The target is a bacterial methylated-DNA--protein-cysteine methyltransferase.

Target sequence: MYYTYYQSPLGDIALTANDQGLTTLTFIAGKNGTSKEFKDSATSLIPEGYQENPEKFTQVCQQLTEYFTGERKKFDLPLAASGTPFQQKVWRALCEIKQGETKTYAWLAKKISNEKAVRAVGSANGANPIALIVPCHRVIGSNGKLTGYAGGLALKAKLLMHEGALFKP

Starting binder sequence: SSELKEKFYKAIDEDDKEGLIELTVEFTKKYVNPHASEKLEERIRERLRENYKDASKDDLYEFAEVVVSLAQ

Co-folded model of the target and the binder:
Amino acid sequence: MYYTYYQSPLGDIALTANDQGLTTLTFIAGKNGTSKEFKDSATSLIPEGYQENPEKFTQVCQQLTEYFTGERKKFDLPLAASGTPFQQKVWRALCEIKQGETKTYAWLAKKISNEKAVRAVGSANGANPIALIVPCHRVIGSNGKLTGYAGGLALKAKLLMHEGALFKP
Amino acid sequence: SSELKEKFYKAIDEDDKEGLIELTVEFTKKYVNPHASEKLEERIRERLRENYKDASKDDLYEFAEVVVSLAQ
């Protein structure tokens, strides 16, 4: 089990992986710089016994840089997120939403052939361990509102703006 | 931020969608991603043109409220 940190224009990111692929991508909470909040958040995102190994993340970090500079529209990386079969089905469906587009929670429920499970789909969307690459930020409410995001609504809005999407508060 | 909000609203009021697109790109570069390349800017413009095509003025006012709030 490996980890590293990546500095992005939208905030620093903690990355974890196993030998099969990327397991988590999480934006680090805390405002700017030296704060105790930032260091505590960065440390808490890494389970005990993980080894810092930036070399395991060269491909991930290269694709993140390409995404933030605008060179890349789609990620092509081995992913090894843990989750229930239902969560995995939702996360796979998320990856079909193109950069610059948004979809509703109802669309996502229909995509996995379970139109009545909108609340459960929303919960699975929020449980996504690989932010950005599994694009849970691209799912919004039926009224066009951002609704929620594990990294906060400001970050969700910034990601959507970076992608040229339209949304409401 | 008051000046920025007025610029967005003026573009919306005047149905100046290209002006609104350019304001949004400028905002994104300044407050969201200062490392944006020309390629990213053009991609954002293309998506904004598509997304603004059928947007109502109310939709655009609500969008502008979120955008302006990010400058804080």
């Amino acid at each position: 089990m490996y980890y590293t940190y990546y500095q992005s224009p939208l905030g620093d990111i903690a990355l974890t992986a196993n030998d099969q692929g990327l397991t988590t991508l999480t934006f680090i909470a805390g405002k700017n710089g030296t704060s105790k909040e930032f260091k505590d958040s960065a440390t808490s995102l890494i389970p005990e016994g993980y080894q810092e190994n930036p070399e395991k993340f060269t491909q991930v970090c290269q694709q993140l840089t390409e995404y933030f500079t605008g060179e890349r529209k789609k990620f092509d990386l081995p992913l090894a997120a843990s989750g229930t079969p239902f969560q995995q089905k939702v996360w796979r469906a998320l990856c079909e939403i193109k950069q610059g587009e948004t979809k509703t929670y109802a669309w996502l429920a229909k995509k996995i052939s379970n139109e009545k499970a909108v609340r459960a789909v929303g919960s699975a969307n929020g449980a996504n361990p690989i932010a950005l690459i599994v694009p849970c930020h691209r799912v919004i409410g039926s009224n066009g509102k951002l609704t929620g995001y594990a990294g906060g609504l400001a970050l969700k809005a910034k990601l959507l703006m970076h992608e040229g999407a339209l949304f409401k508060p | 931020s008051s000046e920025l909000k007025e610029k967005f609203y003026k573009a919306i009021d005047e149905d100046d969608k290209e002006g609104l697109i350019e304001l949004t790109v400028e905002f994104t570069k300044k407050y969201v991603n200062p490392h944006a390349s020309e390629k990213l800017e053009e991609r954002i413009r293309e998506r904004l043109r598509e997304n603004y095509k059928d947007a109502s003025k109310d939709d655009l006012y609500e969008f502008a409220e979120v955008v302006v709030s990010l400058a804080q």

Every structure and binding outcome here is a computed prediction, and none has been measured in an experiment.

The first candidate is V32W+L70V. Binder V32 rests against target L10, K158 and M161, while binder L70 meets target A154, A157 and K158. Per the model, the pair probably impairs recognition of the target severely. No reliable bound arrangement emerges, so there are no new contacts to inspect. Tryptophan may crowd its site, or valine may leave a gap, but the effects cannot be separated. The starting design remains the incumbent, the best design so far.

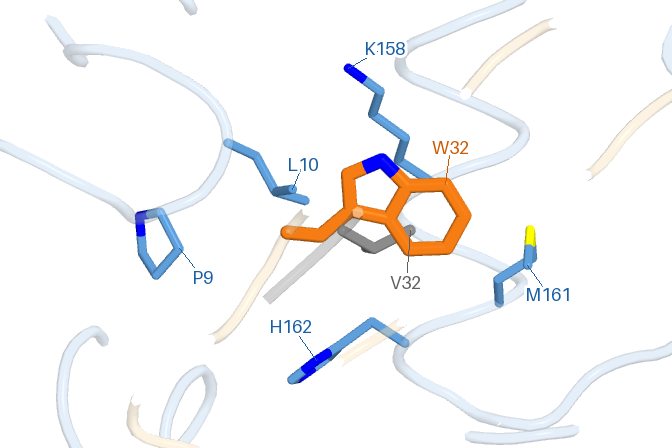
V32W near target L10, K158 and M161, with the old side chain gray, the new one orange and target residues blue. Only one of the repeated predictions is pictured each time, with dashes for its possible hydrogen bonds; a bond that most other predictions lack is treated as absent in the text.

Next comes P34V+F63L. Binder P34 lies in a loop without lasting target contact, and F63, in helix 4, leans on target L166 and F167. This variant should bind less tightly than the incumbent. V34 also stays clear of the target, L63 only grazes its partners, and binder V32 loses target L10 and M161. A poorly filled site or a looser loop could be responsible. Both mutations are dropped.

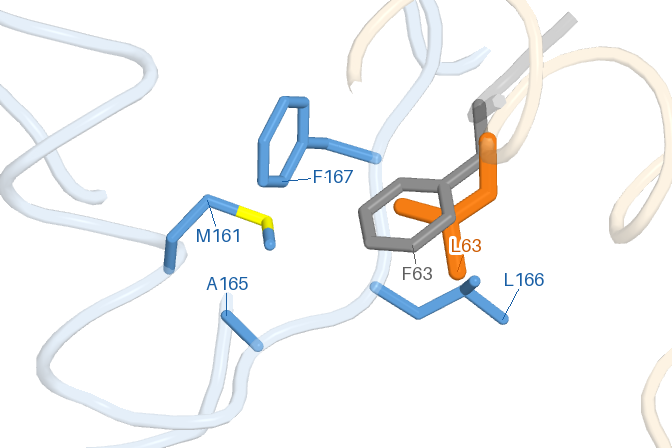
F63L beside target L166 and F167.

F63H replaces that same phenyl ring, which contacts target L166 and F167, with an imidazole. If it is made, the binder is predicted to bind better. H63 keeps both contacts and adds a hydrogen bond to the backbone of target F167. A flat ring with a polar nitrogen plausibly suits a loop offering both greasy side chains and exposed backbone. F63H joins the incumbent.

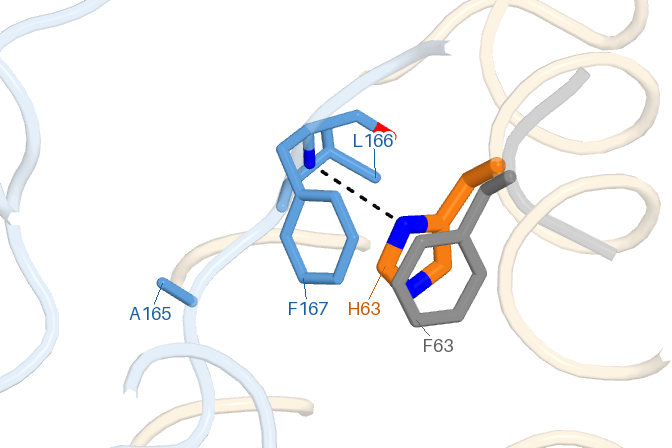
F63H with target A165, L166 and F167.

L40V shortens a helix 3 residue that sits against target G70 and H162. It weakens predicted binding. V40 retains those neighbors and adds target T69, but binder N51 loses its hydrogen bond to the backbone of target G100. Valine branches near the backbone and favors helices less than leucine does, so it may shift how this helix sits. L40 stays.

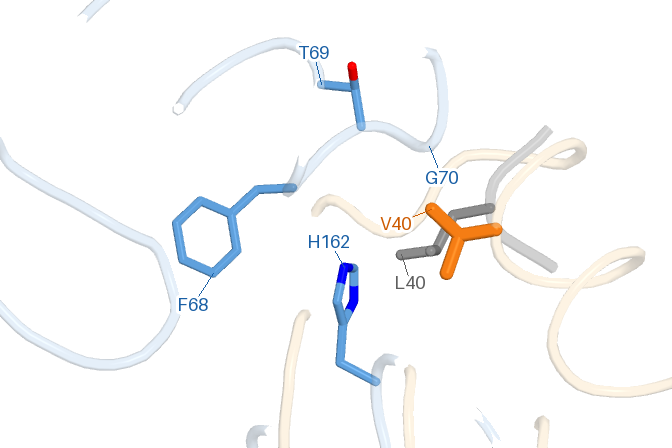
L40V among target T69, G70 and H162.

V66I enlarges a helix 4 side chain touching target F167, K168 and P169. Carrying it, the binder is expected to bind like the incumbent. I66 additionally reaches target L146, while binder R43 loses a hydrogen bond to target Q99. There seems to be room for the extra carbon but no net reward, and V66 is kept.

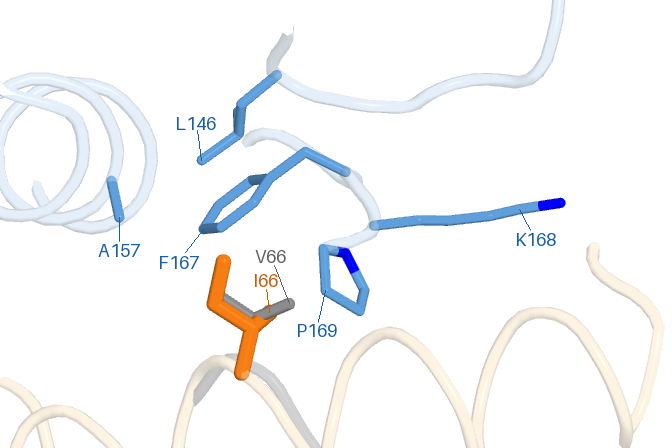
V66I near target L146, F167, K168 and P169.

Consider D59E, which lengthens a binder residue that forms a salt bridge with target K168. Relative to the incumbent, predicted affinity is lowered. E59 still touches the lysine but no longer forms the bridge, and binder E62 takes up one instead. With the charge unchanged, the likely issue is reach: aspartate seems to place its carboxylate better. D59 remains.

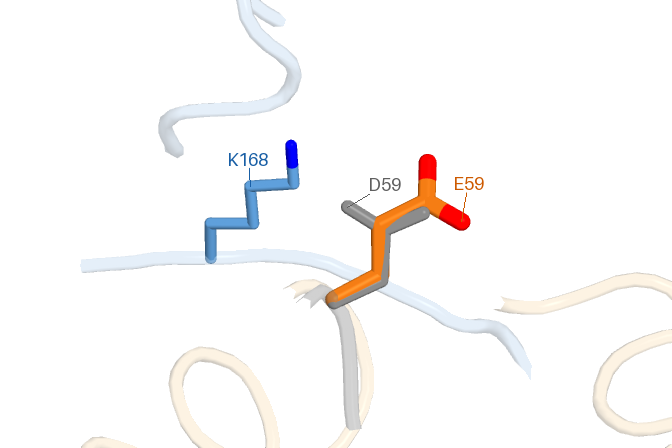
D59E next to target K168.

R47N alters a helix 3 arginine that lies over target G100 and G164 and hydrogen bonds to the backbone of Q99. Per the model, it probably enhances recognition of the target. N47 keeps the glycine contacts and bonds to the backbone of target E163 instead, while binder T28 gains contact with target M161. Glycines leave their backbone accessible, and a short amide may fit there more easily than a long, flexible cation. R47N is carried forward.

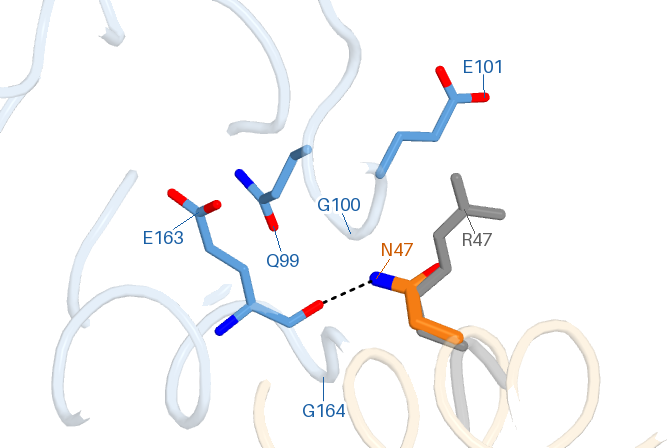
R47N with target Q99, G100, E163 and G164.

V66L returns to the valine beside target F167, K168 and P169. The variant should bind about as well as the incumbent. Like isoleucine, leucine extends to target L146 without evident benefit, suggesting that this site accepts several aliphatic shapes. V66 is retained.

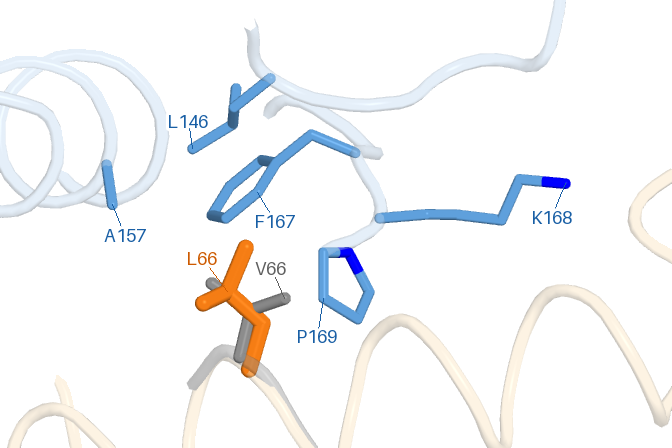
V66L near target L146, F167, K168 and P169.

Y52F removes the hydroxyl from a helix 3 tyrosine that rests on target L166. With this mutation, the binder is expected to bind worse. F52 still meets L166, but binder H63 loses its hydrogen bond to the target backbone, and binder E62 and V66 lose target K168. Helix 4 may settle differently, though the contacts at position 52 do not explain why. The incumbent stands.

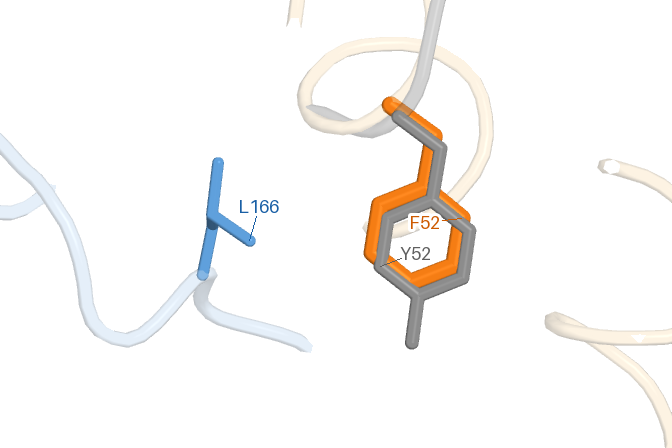
Y52F beside target L166.

R43Q+H63F changes two polar binder residues. R43 hydrogen bonds to target Q99 and the G70 backbone, and lies against the similarly charged K73. H63 contacts target L166 and F167 and bonds to the latter's backbone. The pair leaves predicted binding essentially unchanged. Q43 keeps the G70 bond and K73 contact but loses Q99, and F63 keeps only nonpolar contacts. Relief of charge repulsion might offset the lost bonds, or both changes might be minor. Neither is adopted.

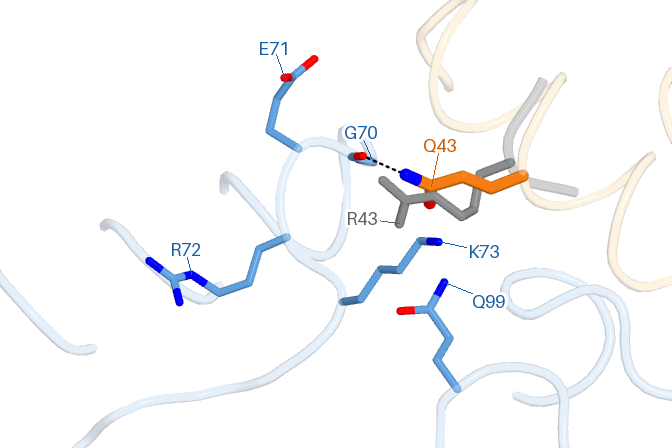
R43Q with target G70, K73 and Q99.

In Y61K+H63R, binder Y61 has no persistent target partner, while H63 holds target L166 and F167 as before. Carrying both mutations, the binder is predicted to bind worse than the incumbent. K61 stays off the target. R63 touches the same side chains, but its hydrogen bond moves to the backbone of target A165. Arginine may fit less well than a ring, or losing the tyrosine may unsettle the binder. The pair is discarded.

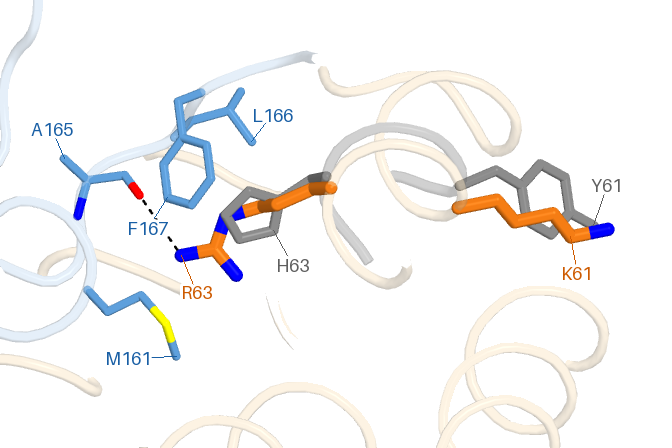
H63R and Y61K, shown with target A165, L166 and F167.

Consider N33M, at a binder loop residue that touches target P9 and hydrogen bonds to the F68 backbone. Modelled affinity is neither raised nor lowered appreciably. M33 exchanges the bond for nonpolar contact with target P9, L10 and F68, while binder V32 loses target L10 and M161. The gains and losses appear to cancel, and N33 stays.

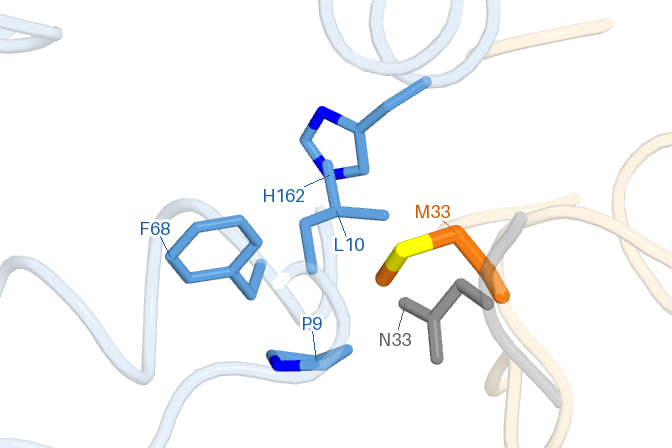
N33M among target P9, L10 and F68.

S37Q+L60E alters binder S37, a loop residue hydrogen bonded to the backbone of target T69, and L60, which just brushes target L166. Per the model, the combination probably impairs recognition. Neither new residue keeps a steady target contact, and binder H63 switches its backbone partner from target F167 to A165. Glutamine may be too long to replace serine, or glutamate may be unwelcome near a leucine. Neither mutation is kept.

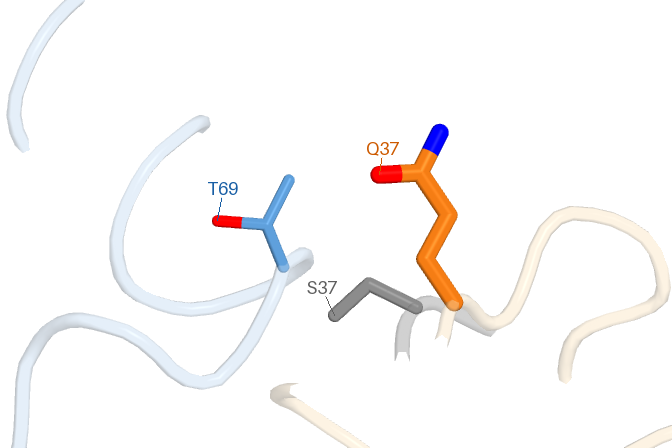
S37Q beside target T69.

R43Q now appears alone, replacing the arginine that bonds to target G70 and Q99 and sits beside K73. This variant should bind as well as the incumbent. Q43 touches K73 but makes neither hydrogen bond, so simply removing the positive charge seems to bring no net gain. Since R43Q+H63F behaves similarly, histidine's advantage at position 63 may also depend on the surrounding sequence. The incumbent is unchanged.

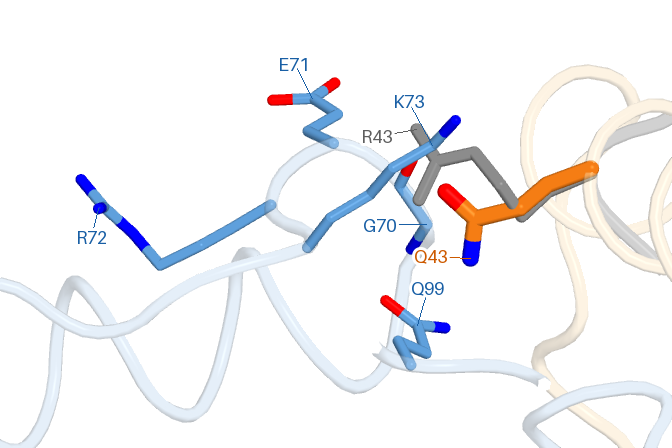
R43Q near target G70, K73 and Q99.

R43D+Y52F reverses the charge next to target K73, replacing the arginine bonded to G70 and Q99, and trims the tyrosine on target L166. If both mutations are made, the binder is predicted to bind better. D43 forms a salt bridge with K73, F52 keeps L166, and binder N33 gains a hydrogen bond to target H162. Because Y52F alone is unfavorable in the same incumbent, the gain probably comes from R43D. Attraction to the lysine would also explain why neutral glutamine falls short. Both mutations are carried forward.

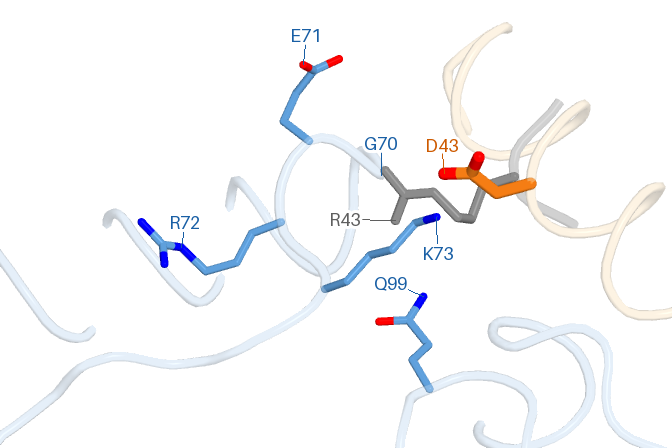
R43D with target G70, K73 and Q99.

T28V+F52L changes binder T28, in helix 2 and only lightly touching target M161 and H162, and F52, which lies on target L166. Computed binding stays about the same. V28 settles against M161 and L52 keeps L166, but binder V32 loses M161 and N33 loses its bond to H162. Contacts seem to be redistributed, and an aromatic ring at position 52 looks dispensable in this setting. The pair is not adopted.

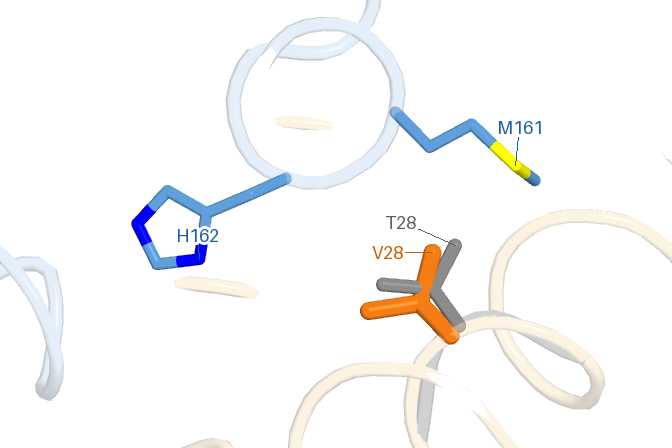
T28V beside target M161 and H162.

N51Q lengthens a helix 3 amide that hydrogen bonds to the backbones of target G100 and G164. Carrying it, the binder is expected to bind like the incumbent. Q51 keeps the G100 bond, trades the G164 bond for one to the L166 backbone, and touches target A165 and L166. This loop apparently offers backbone partners to an amide of either length. N51 stays.

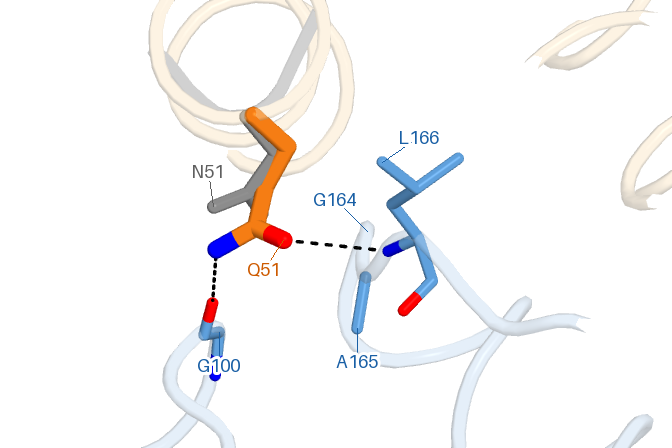
N51Q with target G100, G164, A165 and L166.

The best design overall is the starting binder with R43D+R47N+Y52F+F63H. It is predicted to bind far better than the start, with a confidently modelled interface.

Final binder sequence: SSELKEKFYKAIDEDDKEGLIELTVEFTKKYVNPHASEKLEEDIRENLRENFKDASKDDLYEHAEVVVSLAQ

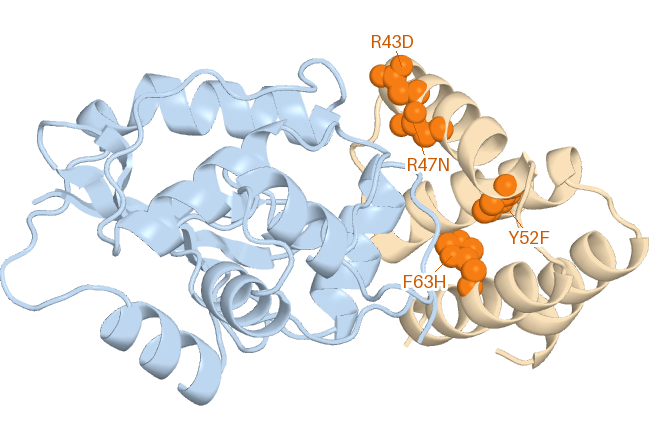
The final complex, with the target pale blue, the binder pale orange and the side chains that differ from the start as orange spheres.

The predictions favor a binder that combines nonpolar contact with short, well-placed polar groups. Binder F27, V32, V67 and L70 cover the target helix around A157, K158 and M161, while L40 and I44 meet target H162. Leucine is preferred to valine at position 40, and V32W+L70V is the combination most to be avoided. Along target L166 to P169, binder positions 52 and 66 suit hydrophobic side chains, with some freedom of shape and no reward for extra bulk at 66. Position 63 favors a ring, with histidine's edge over phenylalanine evident in only one setting.

The target's exposed backbone around G100, E163 and G164 favors asparagine over arginine at binder position 47 and accepts either amide at 51. Binder S37 and N33 bond to the backbone of target T69 and F68, although methionine can stand in at 33. Target K73 and K168 favor aspartates at binder positions 43 and 59. The predictions argue against a positive or merely neutral residue at 43, against lengthening the acid at 59, and against assuming that an added contact means tighter binding.